A histidine sits near the middle of this site, on a helix, with greasy side chains around it and a tryptophan further along. It can stack, pack and hydrogen-bond, so it asks more of a binder than plain oil would. The target is the DUF7673 domain-containing protein from Gammaproteobacteria, and the binder is an antibody Fv. No binding was measured for anything described here: the structures and the outcomes are all computed, and whether any of these designs truly binds is unknown.

Target sequence: MEIIINHRELAASTCIPESMKETLAVALQYCLKVAVSQDTSGARVVAQGLLSAYNGQRFQFNVSDLALLDAVLCENLLDVFRLRHLGREPHMLILNGGAVFEHLALVWGLEGQRGES
Starting binder, heavy then light chain: VH: DVQLQESGPSLVKPSQTLSLTCSVTGDSRSIYMLSWIRKFPGNRLEYMGYVLYSGGTVYNPSLKSRISITRDTSKNQYYLDLNSVTTEDTATYYCANARGDYWGQGTLVTVSA VL: DIVLTQSPATLSVTPGNSVSLSCRASQSVVFLFHWYQQKSHESPRLLIKYADSLESGIPSRFSGSGSGTDFTLSINSVETEDFGMYFCQQVLQGLPTFGGGTKLEIK

Structure prediction before any mutation:
């Protein structure tokens, strides 16, 4: 499974302080690996958080669900939310990130109304 | 653990509707999407479509005019209806979860006069 | 529409030898790709998820490699229980469609 940080886009992201770039990108990568590879309730919460950061018009996140995460998952997801606060779209920091995020929508059953055939 | 099991008739006449049920037992809350897949006698697999927990559906374009996939969350059951069947619809029908790690045992449906 | 082409259609092997099965996608599926085994009278069993990740409970003699358009399933030292059908599946877009399958049979 190759969830790879787009280092070129990360380096070009002037909205992210240099001291934070690696930490936030690694947190994003970690959350994506969990959401793709695991089928736990925590992974679903992380997937929904990731998707809300990706496209807030299509996906909403219930902040109270953070209480369902263990500390490591919660801290990493909060770092993904910090990317949105800083103005960086998270899928841009991952090679083929758009495809990965859309796959999460599908595999976690969040593809609903868009999936109508 | 989750268990999936298909049920329904094993013989259907041409032009009738094939109707199958997938029953989910165990940790049914882990099912966010339910898929129907069939295997033809020549060992070819065809992904027929899926229904999301929210009720949204996506169907194989080759089946779109004939297929309906629905669910009843109160019964933890998912349904496949395939209209106007022909002998070409003879296959073993499976339900599976989104990740493909849970499958029902399969049910053979024969379409014959 | 993404077409998956599996080769060879049939592969004969003596137990103890190693084999590789090929699947090619008509366009890149990145790593959003799975391998399944289906033995006679059984349901499909997930072997390899996301191109190279071994599913829990699957013997380590199975491995997956590749990305983009070219994917390989390898079986090191084939055992008698490994004979059956093998299918690839793309999970990038649209319906998660399957390849045509490779039959692994005893030589």
């Amino acid at each position: 499974m190759e969830i790879i940080i787009n280092h070129r886009e990360l380096a070009a992201s002037t909205c992210i302080p240099e001291s934070m770039k690696e930490t936030l990108a690694v947190a994003l990568q970690y959350c994506l690996k969990v959401a793709v590879s695991q089928d736990t309730s925590g992974a679903r919460v992380v997937a929904q958080g990731l998707l809300s950061a990706y496209n807030g018009q299509r996906f909403q996140f219930n902040v109270s669900d953070l209480a369902l995460l263990d500390a490591v998952l919660c801290e990493n997801l909060l770092d993904v939310f910090r990317l949105r606060h800083l103005g960086r779209e998270p899928h841009m920091l991952i090679l083929n990130g758009g495809a990965v995020f859309e796959h999460l929508a599908l595999v976690w059953g969040l593809e609903g109304q868009r999936g109508e055939s | 653990d989750v268990q999936l099991q298909e049920s329904g008739p094993s013989l259907v006449k041409p032009s009738q509707t094939l109707s199958l049920t997938c029953s989910v037992t165990g940790d049914s809350r882990s099912i966010y999407m339910l898929s129907w897949i069939r295997k033809f006698p020549g060992n070819r697999l065809e992904y027929m479509g899926y229904v999301l927990y929210s009720g949204g559906t996506v169907y194989n374009p080759s089946l779109k005019s004939r297929i309906s996939i629905t669910r009843d969350t109160s019964k933890n059951q998912y349904y496949l209806d395939l209209n106007s069947v022909t002998t070409e619809d003879t296959a073993t029908y499976y339900c599976a979860n989104a990740r493909g790690d849970y499958w029902g045992q399969g049910t053979l449906v024969t379409v014959s006069a | 529409d993404i077409v998956l082409t599996q080769s060879p259609a049939t592969l004969s092997v003596t137990p103890g030898n190693s084999v590789s099965l090929s699947c090619r996608a008509s366009q890149s599926v990145v790593f959003l790709f799975h391998w399944y085994q289906q033995k006679s009278h059984e349901s499909p069993r997930l072997l390899i998820k996301y191109a190279d990740s071994l599913e829990s409970g699957i013997p380590s003699r199975f491995s997956g490699s590749g990305s983009g358009t070219d994917f390989t399933l390898s079986i090191n030292s084939v055992e008698t229980e490994d004979f059956g059908m093998y299918f690839c599946q793309q999970v990038l877009q649209g319906l998660p469609t399957f390849g045509g399958g490779t039959k692994l049979e005893i030589k």

Residues are numbered sequentially along each chain. The histidine is the target's H103. In the starting model, light Y50 packed on it and hydrogen-bonded to it, while also covering the target's M1 and V36. Light F31 lay over M1, E2, I3 and V100. The heavy chain worked the other side, around the target's L106, V107 and W108.

The first step combined heavy Y50Q and heavy R99W. Heavy Y50, in CDR-H2, packed on the target's L106. Heavy R99, in CDR-H3, hydrogen-bonded to the backbone of A35, V36 and Q38 and packed on V107 and W108. The Y50Q + R99W form of the binder was predicted to grip the target much less tightly, so the starting design was kept. The model gave no trustworthy placement for either new side chain. One likely factor is that tryptophan has no positive charge and cannot replace arginine's several hydrogen bonds, but the two mutations were not separated.

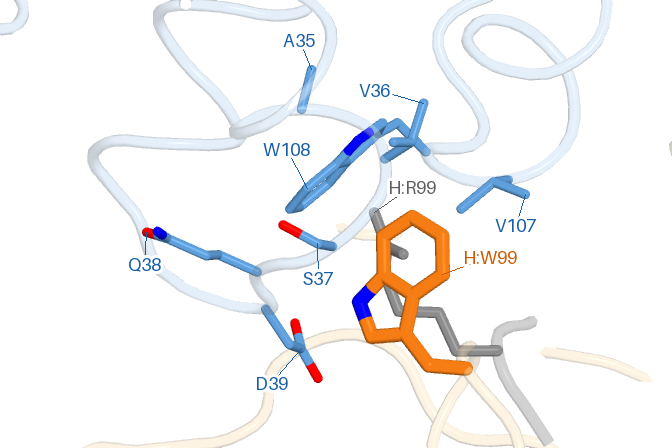
Heavy R99W, with the old side chain in gray, the new one in orange and the target's A35, V36, S37, Q38, D39, V107 and W108 in blue. Here and below, any dashes link polar atoms that lie close in one sampled model; the description keeps to bonds found in a majority of the models.

Next came light G94P, in CDR-L3. The glycine had no steady contact with the target. With G94P, predicted binding improved over the best design so far, and the mutation was carried forward. The proline came only marginally near the target's L106, and heavy R99 lost its hydrogen bond to the backbone of A35, so the contacts do not account for the gain. Proline is stiffer than glycine, and a steadier loop is a possible reason.

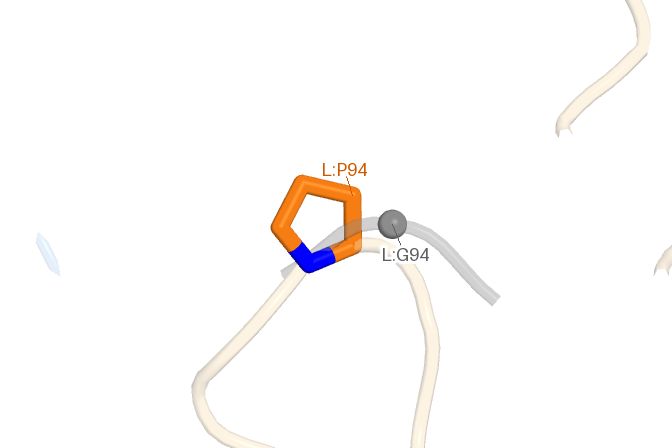
Light G94P, with no target residue close enough to be drawn.

The following step paired heavy Y53N with heavy G56S, both in CDR-H2. Neither original residue held a steady contact with the target. Predicted binding after Y53N + G56S was stronger, and both mutations were kept. The new asparagine and serine made no steady contact either. The one change recorded at the interface was elsewhere, where heavy R99 gained a hydrogen bond to the backbone of the target's Q38. That may have contributed, but nothing ties it directly to either mutation.

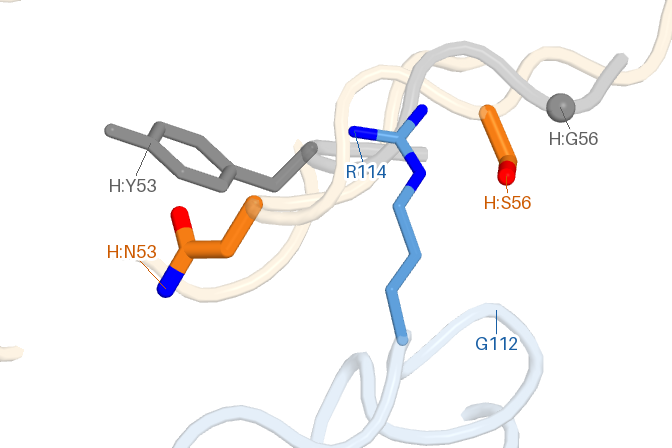
Heavy Y53N and heavy G56S, with the target's G112 and R114 drawn.

Attention then moved to CDR-L2, with light Y50F and light S53W. Light Y50 packed on the target's M1, V36 and H103 and hydrogen-bonded to H103; light S53 only grazed M1. Binding was evaluated computationally for Y50F + S53W, which hurt it badly in the prediction, and the best design so far stayed as it was. Neither new side chain settled into a reliable position. Phenylalanine keeps the ring but lacks the hydroxyl, so it cannot make the side-chain hydrogen bond to H103. The bulky tryptophan beside it could also have done harm.

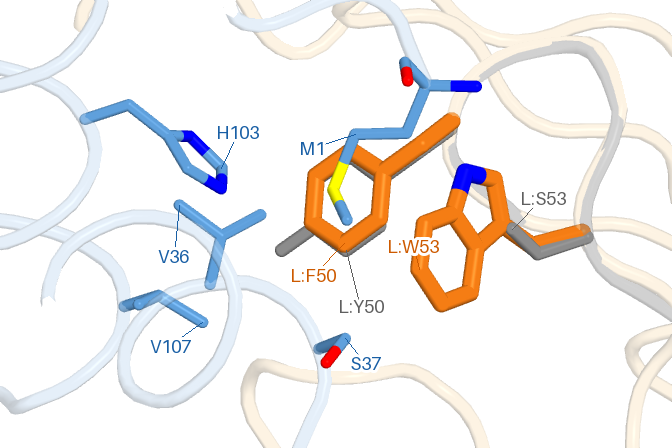
Light Y50F and light S53W, laid onto the earlier design's pose, with the target's M1, V36, S37, H103 and V107 drawn.

Three light-chain mutations came together next: V30T, S53I and L92F. Light V30, in CDR-L1, packed on the target's N96; S53 grazed M1; and L92, in CDR-L3, lightly met A99. Our calculations indicated that V30T + S53I + L92F favored complex formation with the target, and all three were carried forward. Light T30 stayed on N96, I53 packed on M1 and S37, and F92 covered both N96 and A99. On the heavy chain, Y32 moved from the target's R44 to G109, L52 gained contact with L106, and R99 lost its hydrogen bonds to the backbone of V36 and Q38. The added nonpolar surface from isoleucine and phenylalanine probably outweighed those losses, though the three mutations cannot be ranked against one another.

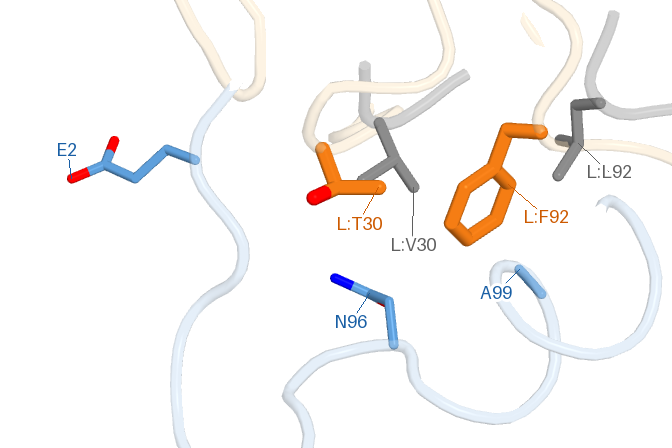
Light L92F and light V30T, with the target's E2, N96 and A99 drawn.

The next step joined heavy Y32R, light F31L and light F92Y. Heavy Y32, in CDR-H1, packed on the target's W108 and G109. Light F31 spanned M1, E2, I3, V36 and V100, and light F92 sat on N96 and A99. The Y32R + F31L + F92Y form was predicted to grip the target far less tightly, and it was set aside. None of the three replacements was placed with confidence. Arginine at heavy 32 would bring positive charge close to the target's R44, and leucine gives up an aromatic ring at light 31; either could matter, and the step does not say which did.

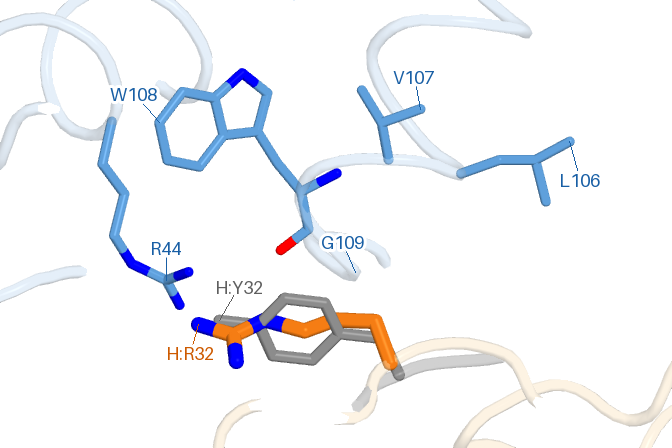
Heavy Y32R, laid onto the earlier design's pose, with the target's R44, L106, V107, W108 and G109 drawn.

Light T30S and light L32F were tried together in CDR-L1. Light T30 packed on the target's N96, and L32 on A99, V100 and H103. With T30S + L32F, predicted binding deteriorated sharply versus the best design so far, which was retained. Serine made only a slight approach to N96, and the new phenylalanine kept V100 and H103 but lost A99. Light F92 also let go of N96, while heavy Y32 regained R44. A larger ring at position 32 may have crowded its surroundings, with serine's smaller side chain adding to the loss.

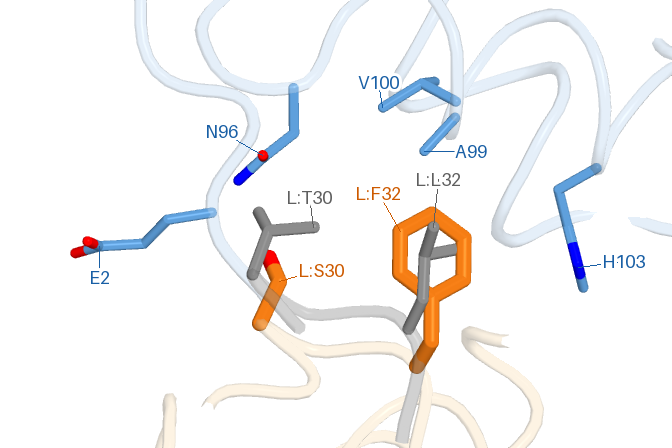
Light L32F and light T30S, with the target's E2, N96, A99, V100 and H103 drawn.

Light F31Y, light D52G and light F92E followed. F31 covered the target's M1, E2, I3, V36 and V100; D52, in CDR-L2, hydrogen-bonded to the backbone of M1; F92 packed on N96 and A99. Predicted binding after F31Y + D52G + F92E was much weaker, and nothing was carried forward. All three new residues lacked a dependable pose. Glycine has no side chain with which to hold M1, and glutamate puts a charge where a nonpolar ring had been, so more than one loss could be at work.

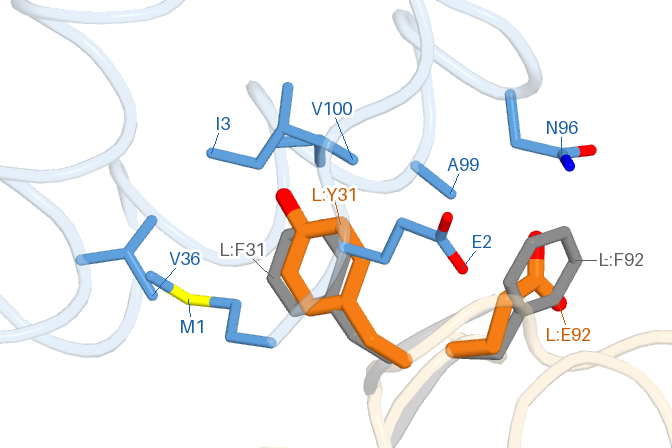
Light F31Y and light F92E, laid onto the earlier design's pose, with the target's M1, E2, I3, V36, N96, A99 and V100 drawn.

Light F31M, light Y50R and light V91F made up the next step. F31 and Y50 had the contacts already described, and V91, in CDR-L3, packed on the target's H103. Binding was evaluated in the model for F31M + Y50R + V91F, which hurt it severely, so the best design so far stood. No replacement found a convincing position. Arginine places a positive charge beside H103 in place of a neutral aromatic residue, a plausible problem, but one tangled up with two other mutations.

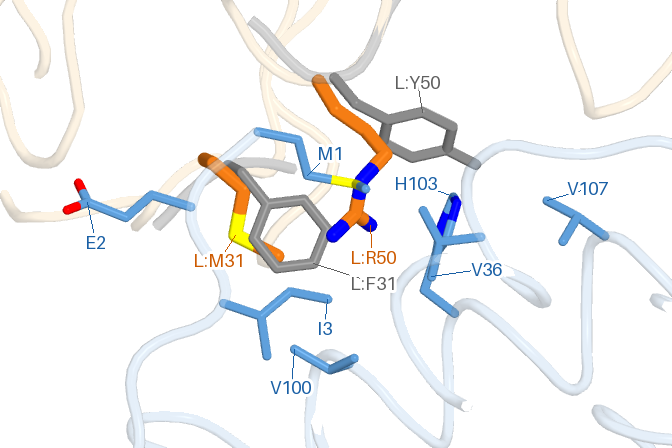
Light Y50R and light F31M, laid onto the earlier design's pose, with the target's M1, E2, I3, V36, V100, H103 and V107 drawn.

Heavy R99G was then combined with light F31L and light Y50N. By this point heavy R99 formed a salt bridge with the target's D39 and packed on V107; the two light-chain aromatics held their usual places. Our calculations indicated that R99G + F31L + Y50N strongly disfavored complex formation with the target, and it was dropped. None of the new residues was confidently placed. Glycine cannot form the salt bridge, and both light-chain changes remove a ring, so the damage cannot be assigned to one position.

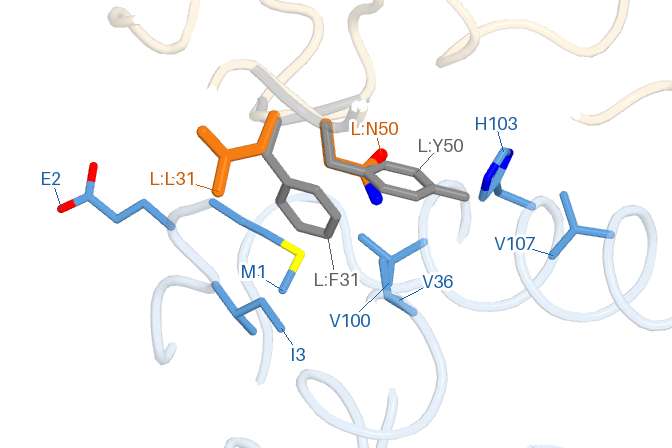
Light F31L and light Y50N, laid onto the earlier design's pose, with the target's M1, E2, I3, V36, V100, H103 and V107 drawn.

A gentler-looking pair came next, light Y50V and light V91I. Y50 packed on the target's M1, V36 and H103 and hydrogen-bonded to H103, and V91 packed on H103. The Y50V + V91I form was predicted to grip the target far less tightly, and the best design so far was unchanged. Here the new residues were placed: V50 kept M1 and V36 but lost H103 entirely, while I91 stayed on H103. Light D52 gained packing on M1, light I53 lost it, and heavy L52 lost L106. Valine has neither ring nor hydroxyl to offer the histidine, which is the likeliest reason.

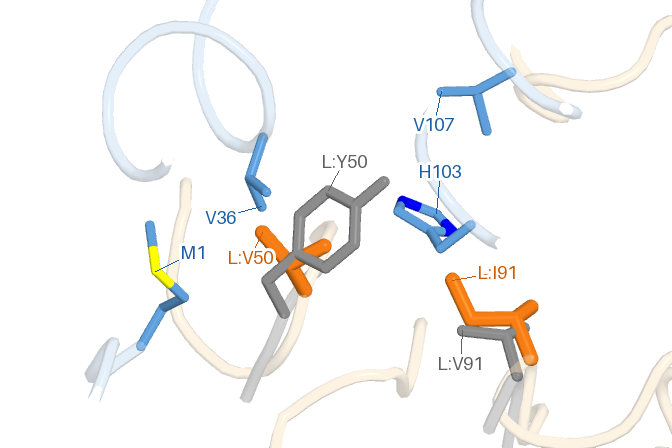
Light Y50V and light V91I, with the target's M1, V36, H103 and V107 drawn.

Heavy M33S and light L32W were paired next. Heavy M33, in CDR-H1, made only slight contact with the target's L106, while light L32 packed on A99, V100 and H103. With M33S + L32W, predicted binding deteriorated greatly versus the best design so far, which was kept. Neither new side chain had a reliable pose. Tryptophan is much bulkier than leucine and may not fit there, although the loss of methionine's nonpolar surface was not tested separately.

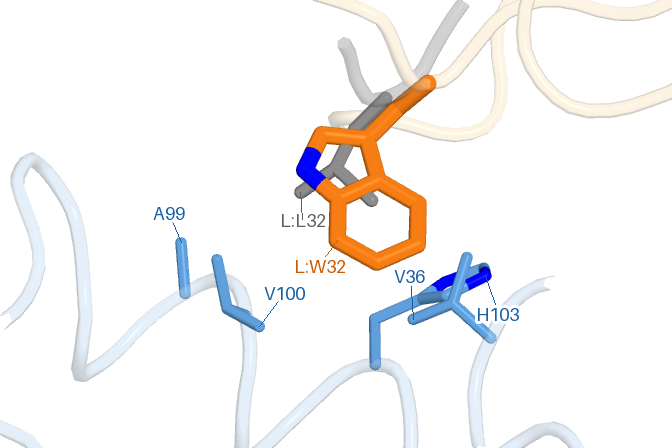
Light L32W, with the target's V36, A99, V100 and H103 drawn.

The next step took heavy Y50F, light Y50R and light I53L. Heavy Y50 packed on the target's L106, light Y50 on M1, V36 and H103 with its hydrogen bond to H103, and light I53 on M1 and S37. Predicted binding after Y50F + Y50R + I53L was far weaker, and none of it was kept. All three positions lost a confident placement. Arginine at light 50 is the most drastic change in chemistry, but the share of each mutation is unknown.

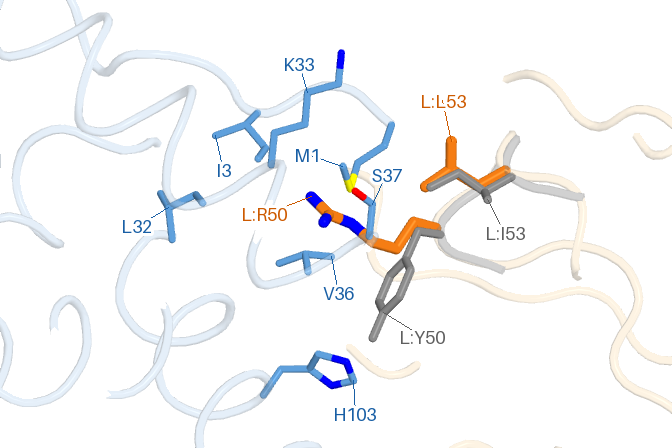
Light Y50R and light I53L, laid onto the earlier design's pose, with the target's M1, I3, L32, K33, V36, S37 and H103 drawn.

Light Y50F was then tried alone. The tyrosine's contacts were the same: packing on the target's M1, V36 and H103, and a hydrogen bond to H103. Binding was evaluated computationally for Y50F, which by itself hurt it badly, and tyrosine stayed. The phenylalanine had no trustworthy pose. Since only the hydroxyl was removed, the loss of its polar contact with H103 is the natural inference.

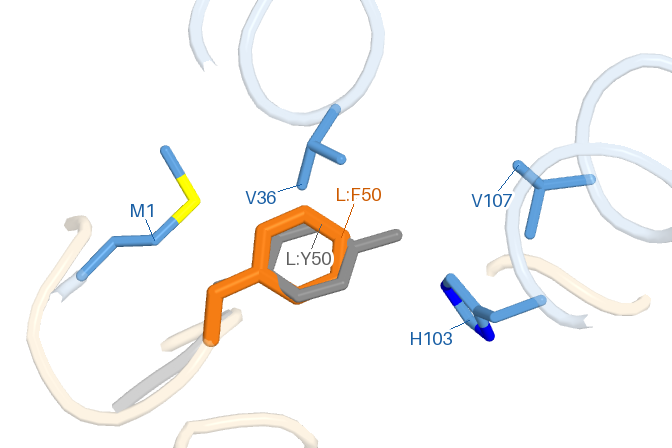
Light Y50F, laid onto the earlier design's pose, with the target's M1, V36, H103 and V107 drawn.

Heavy Y32N and light L32I came next. Heavy Y32 packed on the target's W108 and G109, and light L32 on A99, V100 and H103. Our calculations indicated that Y32N + L32I disfavored complex formation with the target, a plain loss rather than a severe one, and the best design so far remained. Heavy N32 still touched W108 and G109, but light I32 kept only H103, and heavy L52 lost L106. The reduced nonpolar contact fits the result, though the two mutations were not isolated.

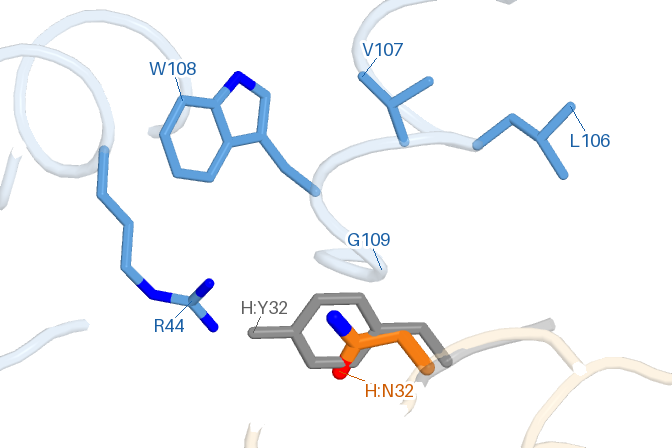
Heavy Y32N, with the target's R44, L106, V107, W108 and G109 drawn.

Light D52H was a single mutation. The aspartate hydrogen-bonded to the backbone of the target's M1. The D52H form was predicted to grip the target far less tightly, and aspartate was retained. The histidine still hydrogen-bonded to the backbone of M1, and the only recorded loss was heavy L52's packing on L106. The contacts therefore explain little; losing the aspartate's negative charge is one possible cause.

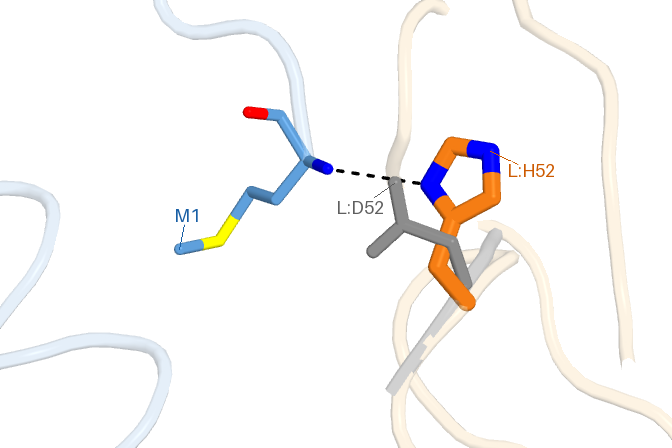
Light D52H, with the target's M1 drawn.

The last step combined light F31R and light D52L. F31 covered the target's M1, E2, I3, V36 and V100, and D52 held the backbone of M1. With F31R + D52L, predicted binding deteriorated heavily versus the best design so far, which again stood. Neither residue was placed with confidence. Arginine swaps a nonpolar ring for a charged chain, and leucine cannot make aspartate's side-chain hydrogen bond, so both changes may have counted.

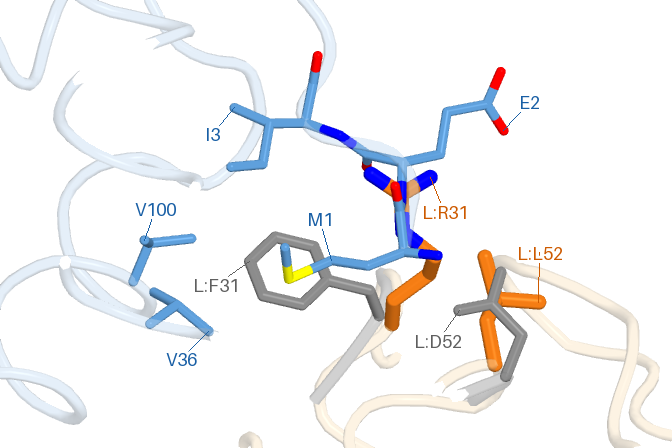
Light F31R and light D52L, laid onto the earlier design's pose, with the target's M1, E2, I3, V36 and V100 drawn.

The best design overall was therefore the one reached with V30T + S53I + L92F, which also carried G94P, Y53N and G56S. It was predicted to bind far better than the starting design, with a confidently modelled interface.

Final binder, heavy then light chain: VH: DVQLQESGPSLVKPSQTLSLTCSVTGDSRSIYMLSWIRKFPGNRLEYMGYVLNSGSTVYNPSLKSRISITRDTSKNQYYLDLNSVTTEDTATYYCANARGDYWGQGTLVTVSA VL: DIVLTQSPATLSVTPGNSVSLSCRASQSVTFLFHWYQQKSHESPRLLIKYADILESGIPSRFSGSGSGTDFTLSINSVETEDFGMYFCQQVFQPLPTFGGGTKLEIK

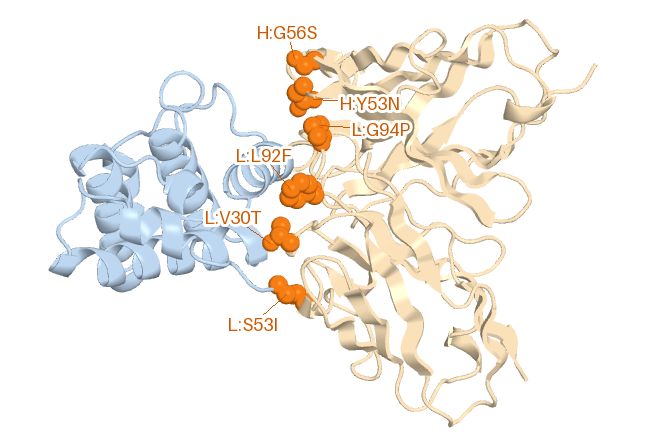
The whole final complex, with the target in pale blue, the binder in pale orange and the side chains that differ from the start as orange spheres.

Taken together, the predictions favor a binder that meets the target's H103 with a tyrosine at light 50. Phenylalanine failed there even alone, and valine, asparagine and arginine fared badly in combinations, so both the ring and the hydroxyl seem to be needed. Light 52 favors aspartate near the target's M1: histidine alone was costly, even with its hydrogen bond intact. Light 31 appears to want phenylalanine across M1, E2, I3, V36 and V100, and light 32 a leucine against A99, V100 and H103, though alternatives at both were tested only alongside other mutations. Light 53 and 92 did well with isoleucine and phenylalanine as part of a joint gain, which suggests nonpolar side chains near M1, S37, N96 and A99. On the heavy chain, the predictions favor keeping tyrosine at 32 and 50, beside W108 and L106, and arginine at 99, facing D39, again with the doubt that comes from combined steps. What they advise against most clearly is removing the hydroxyl at light 50 or replacing the aspartate at light 52; charge in place of the light-chain aromatics also looks risky. The gains from G94P and from Y53N + G56S are a reminder that residues with little or no target contact can still matter, for reasons the contacts do not show.